Substitutions in a minibinder against a DUF985 domain-containing protein

A tryptophan on a strand marks one side of the binding site on this DUF985 domain-containing protein, a surface rich in prolines and aromatic rings. All structures and effects on binding described here are computed, not measured.

Target sequence: MTQDRSGTGNSAVALIEQLRLQPHPEGGWYRETWRAGTQPGTGGERAAGTAILFLLRAGESSHWHRVDAEELWIWQAGDPLELRLAESDYAEVTSLRLGADVAQGEAPQGVVPTGHWQATRPLTPDEGAHGWSLVSCVVVPGFDFAGFELAPPGWEPGQDTSGQGTSEKGTPGQE

Starting binder, 67 residues: NKKENEEFFKRFQRLFKELMKVASKEENEEEIKELVEKLLDLAEEVSDKDPALAEMIINFAEKFLER

The binder meets the target with two helices. From helix 1, Phe9 lies against target residues Leu150 to Pro153, Phe16 and Met20 share target Pro25, and Gln13 and Lys17 form hydrogen bonds to the target backbone. Helix 3 runs from target Pro153 across to Pro23 and the tryptophan, Trp29. Each step makes one substitution in the parent, the best design so far, and is compared with it.

Step 1. Phe64Leu, in helix 3, leaves predicted binding about unchanged. The phenylalanine rests against target Pro23, and leucine does the same. A smaller aliphatic side chain seems to cover this proline adequately, so the aromatic ring appears dispensable. The starting design remains the parent.

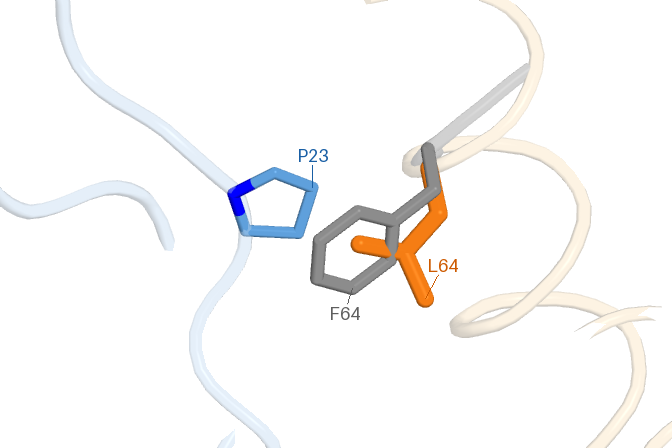
Phe64Leu beside target Pro23, with the old side chain in gray, the new one in orange and the target in blue. Throughout, dashed lines are the polar contacts of just the one model drawn; only those that persist from model to model count as bonds in the text.

Step 2. Arg67His, at the binder's C-terminus, is expected to make little difference. Arginine only grazes target Pro23, whereas histidine lies against target Leu21, Gln22, Pro23 and Trp29 and forms a hydrogen bond to the Leu21 backbone. The contacts do not explain why this brings no gain. Arg67 stays.

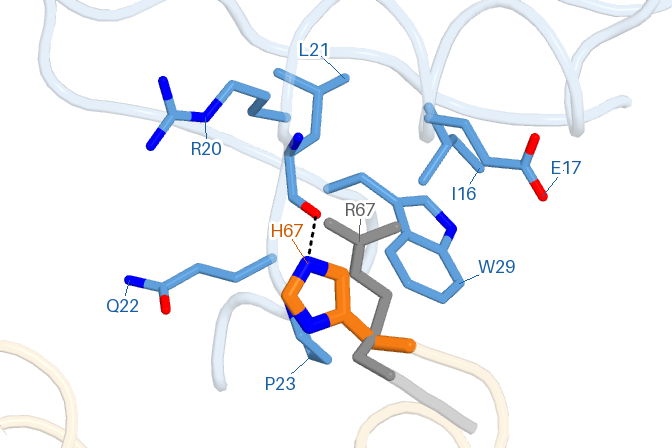
Arg67His with nearby target residues, including Leu21, Gln22, Pro23 and Trp29.

Step 3. Lys63Arg, in helix 3, is predicted to strengthen binding. Arginine keeps the lysine's contacts with target Pro23 and Trp29, reaches Gly27, and adds hydrogen bonds to the backbone of His24 and Gly28. Its flat guanidinium group can donate hydrogen bonds in several directions, which probably suits this stretch, where glycines leave the target backbone accessible. The Arg63 design becomes the parent.

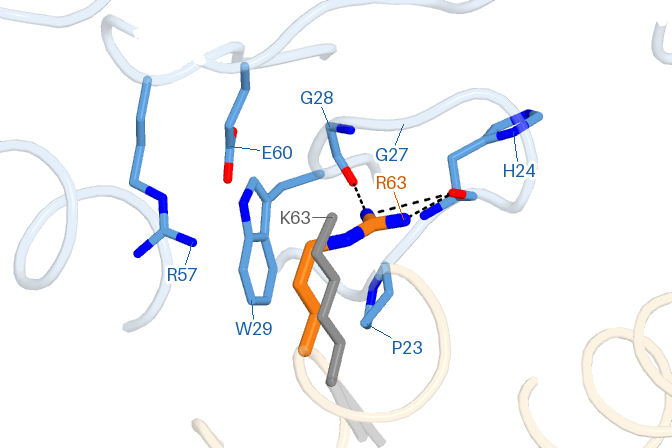
Lys63Arg among target Pro23, His24, Gly27, Gly28 and Trp29.

Step 4. With Met56Phe, also in helix 3, predicted binding holds about level. The ring retains methionine's contacts with target His63 and Pro153 and adds Leu150, but binder Ala52 loses its contact with Pro153. The bulkier side chain may simply redistribute the packing in this region. The parent keeps Met56.

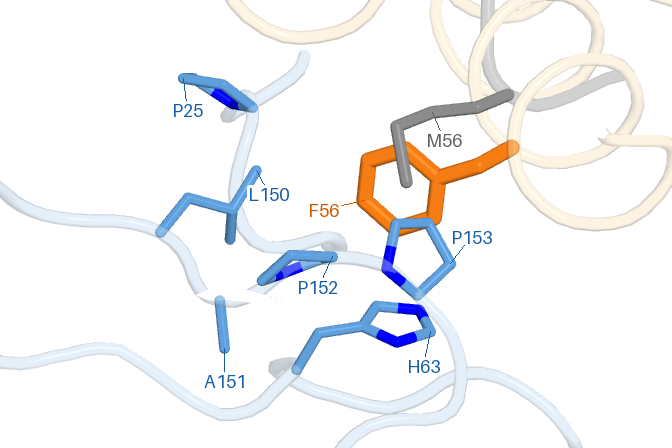
Met56Phe with target Pro25, His63 and Leu150 through Pro153.

Step 5. Arg63Leu is predicted to weaken binding sharply. Leucine still touches target Pro23 and Trp29, but it loses Gly27, and its side chain cannot form the hydrogen bonds to the His24 and Gly28 backbone. Nonpolar contact with the two rings is apparently no replacement for those polar interactions. Arg63 is retained.

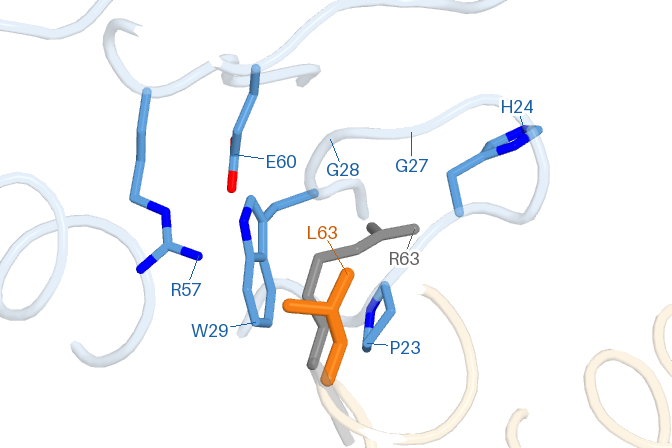
Arg63Leu near target Pro23, His24, Gly27, Gly28 and Trp29.

Step 6. Ser47Lys, in helix 2, has no clear effect on predicted binding. Neither serine nor lysine makes a lasting contact with the target, so the added length and positive charge presumably have nothing to act on. The substitution is not carried forward.

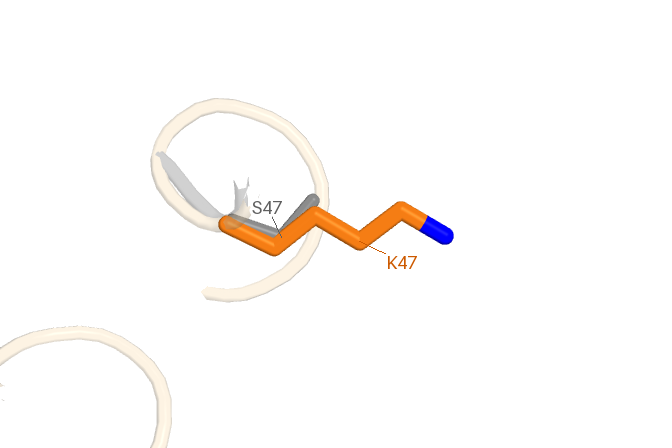
Ser47Lys, with the old binder laid onto the new pose and no target residue near enough to draw.

Step 7. Phe16Leu, in helix 1, reduces predicted binding. Phenylalanine spans target Pro25, Phe148 and Leu150, while leucine reaches only Pro25 and Phe148. The same exchange is tolerated at binder position 64, which faces a lone proline, but this wider hydrophobic patch seems to need the breadth of the ring. Phe16 stays.

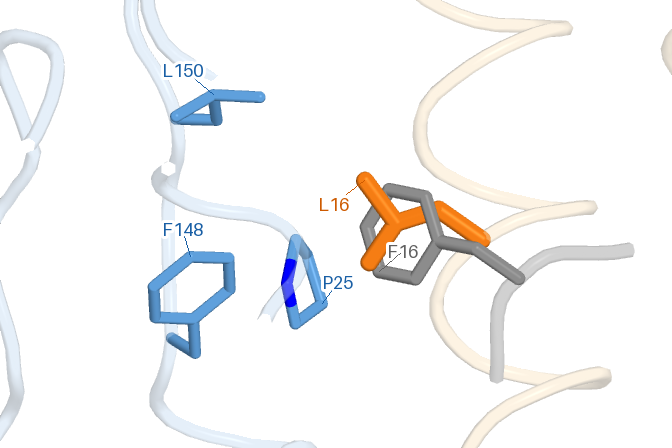
Phe16Leu against target Pro25, Phe148 and Leu150.

Step 8. Met20Glu, one turn farther along helix 1, is expected to hurt binding badly. Methionine sits among target Pro25, Tyr30 and Phe145. Glutamate keeps contact with Pro25 and Phe145 and trades the packing against Tyr30 for a hydrogen bond. That bond probably cannot repay the cost of stripping water from a carboxylate in such nonpolar surroundings. The parent keeps its methionine.

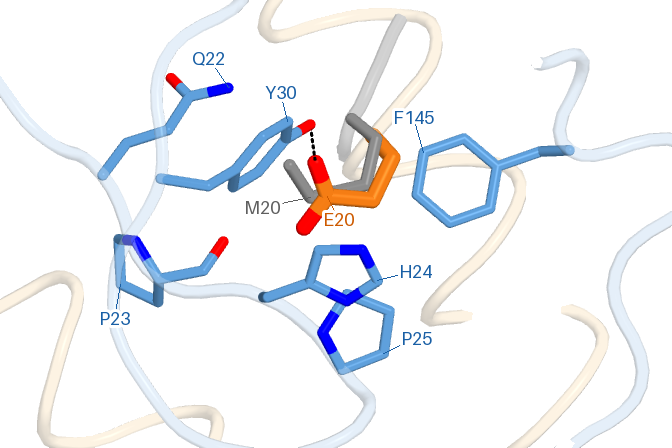
Met20Glu with surrounding target residues, including Pro25, Tyr30 and Phe145.

Step 9. Predicted binding is essentially unchanged by Ala52Gly, in helix 3. The alanine methyl group rests on target Pro153, which glycine only brushes. This small contact appears to contribute little, perhaps because binder Phe9, Leu53 and Met56 also cover that proline. Ala52 remains.

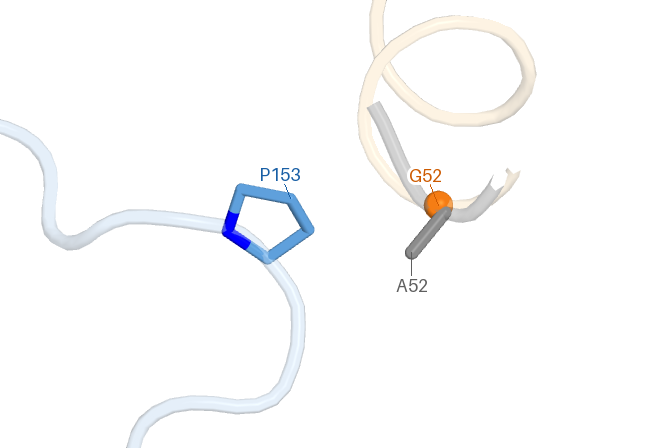
Ala52Gly next to target Pro153.

Step 10. Gln13Trp, in helix 1, greatly reduces predicted binding. In the current parent, the glutamine makes only glancing contact with target Leu150. Tryptophan settles against target Phe148 and Leu150, while binder Phe16 loses Leu150 and picks up target Phe145. The large indole may be displacing a well-seated neighbor, a reading consistent with step 7, where position 16 also loses Leu150. Gln13 is kept.

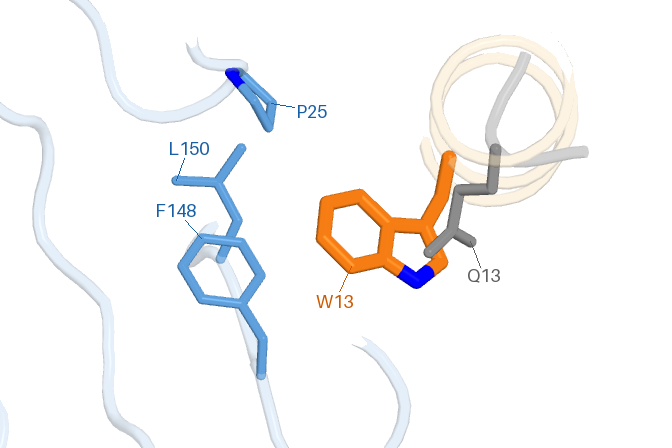
Gln13Trp beside target Pro25, Phe148 and Leu150.

Step 11. Arg63Gln is predicted to weaken binding. Glutamine preserves the contacts with target Pro23 and Trp29, but gives up Gly27 and the hydrogen bonds to the His24 and Gly28 backbone. Although its amide can donate hydrogen bonds, the side chain is probably too short to deliver them here. The loss is milder than with leucine, possibly because a polar group is better tolerated near the backbone. The parent stands.

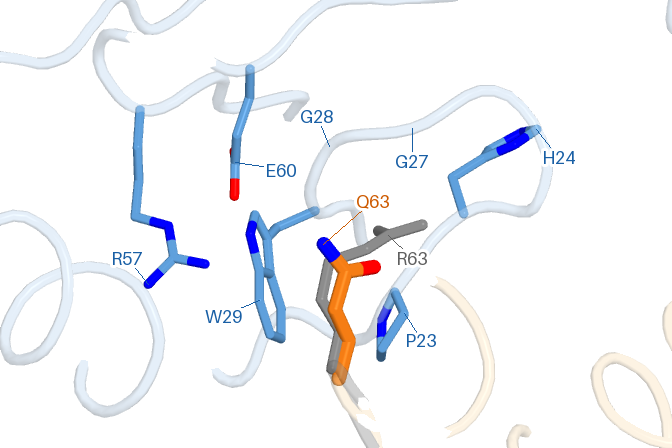
Arg63Gln with target Pro23, His24, Gly27, Gly28 and Trp29.

Step 12. Ala23Val, in the binder's helix 1, is expected to help binding. Alanine hardly reaches target Gln22, whereas valine packs against it, and binder Arg67 gains a hydrogen bond to the same glutamine. The branched side chain may fill a small gap and steady Gln22 for that bond, though the two effects cannot be separated. The new parent carries both Val23 and Arg63.

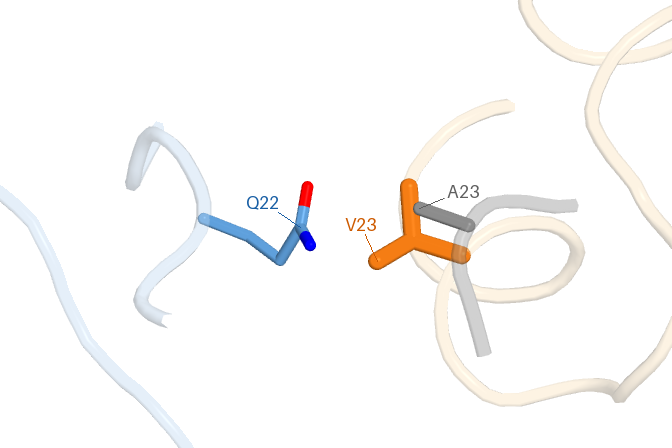
Ala23Val on the binder, next to target Gln22.

Step 13. Phe64Trp leaves predicted binding much as it is. Tryptophan keeps the contact with target Pro23 and extends to Gln22. However, binder Val23 and Arg67 no longer pack against Gln22, and binder Lys17 loses its packing against target Phe145. The gain and losses may cancel, with the indole taking over surface that its neighbors already cover. Phe64 stays.

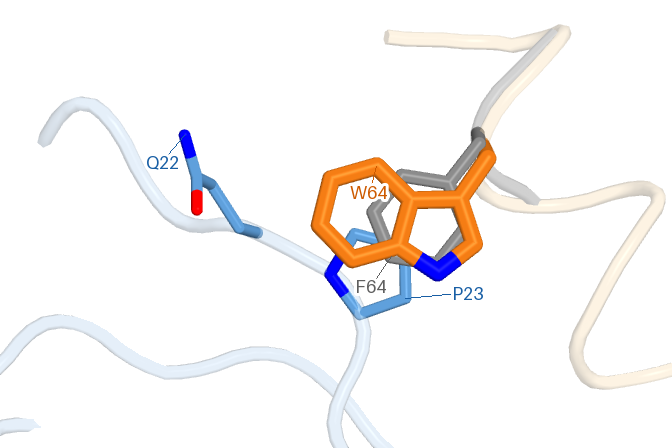
Phe64Trp against target Gln22 and Pro23.

Step 14. Arg63Leu, now made in the Val23 parent, again brings a large drop in predicted binding. Leucine holds on to target Pro23 and Trp29 but loses Gly27 and the hydrogen bonds to His24 and Gly28. Binder Glu66 also loses its contact with target Trp29 and its salt bridge to target Arg57, which suggests that Arg63 helps position it. A hydrogen bond gained between binder Gln13 and the target Leu150 backbone evidently does not compensate. The substitution is dropped.

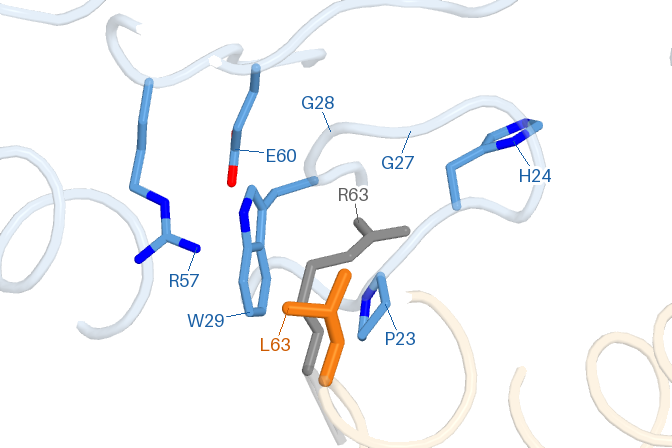
Arg63Leu among target Pro23, His24, Gly28, Trp29 and Arg57.

Step 15. Arg63Gln is expected to hurt binding in this parent as well. As in step 11, glutamine touches target Pro23 and Trp29 without reaching Gly27 or bonding to the backbone, and here binder Glu66 also comes away from Trp29. Leucine and glutamine lose the same hydrogen bonds in both parents, which supports those bonds as the source of arginine's advantage. Arg63 remains.

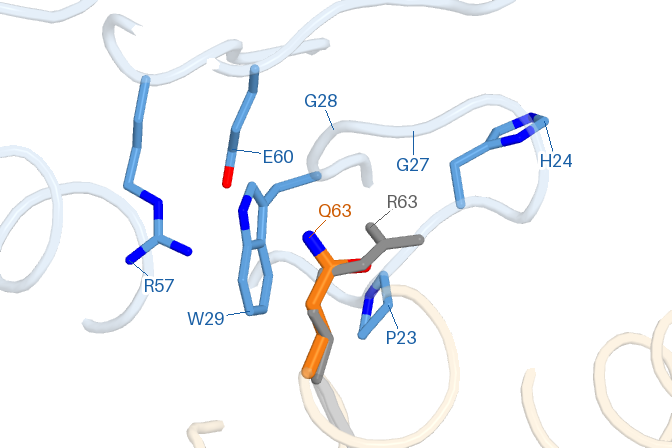
Arg63Gln near target Pro23, His24, Gly28, Trp29 and Arg57.

Step 16. With Phe60Met, in helix 3, predicted binding is reduced. The phenylalanine lies across target Pro23, His24 and Pro25, while methionine touches only Pro25. Aromatic faces pack well against proline rings, and a narrow, flexible chain probably cannot cover this stretch in the same way. Phe60 is retained.

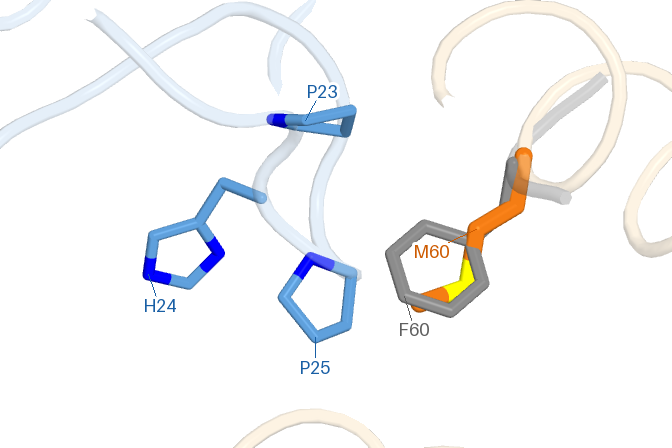
Phe60Met over target Pro23, His24 and Pro25.

The best design overall comes from step 12. It carries Lys63Arg and Ala23Val, has a confidently modelled interface, and is predicted to bind more strongly than the starting binder.

Final sequence: NKKENEEFFKRFQRLFKELMKVVSKEENEEEIKELVEKLLDLAEEVSDKDPALAEMIINFAERFLER

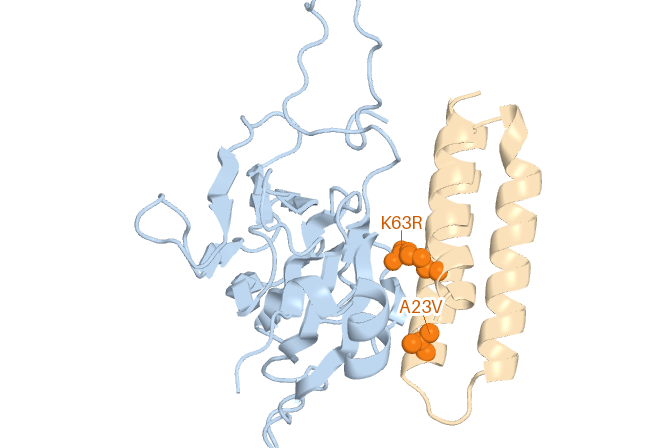
The whole final complex, with the target in pale blue, the binder in pale orange and the side chains from Ala23Val and Lys63Arg as orange spheres.

Against this target, the predictions favor a hydrophobic contact surface supported by hydrogen bonds to the target backbone. Binder position 63 does best with arginine, which lies against target Trp29 while bonding to His24 and Gly28. Positions 16 and 60 favor phenylalanines that span the patches around target Pro25, position 20 favors nonpolar methionine beside target Tyr30 and Phe145, and position 23 gains from a valine large enough to reach target Gln22. Binder Phe9, Lys17 and Glu66 supply further packing, backbone hydrogen bonds and a salt bridge, respectively, although no step tests them directly.

The predictions argue against shortening Arg63, replacing the rings at 16 or 60 with smaller side chains, placing a negative charge at 20, or crowding Phe16 with a bulky residue at 13. Positions 47, 52, 56, 64 and 67 tolerate the substitutions tried without benefit. Extra contact alone is a poor guide here: the favored substitutions add interactions while leaving those of their neighbors in place.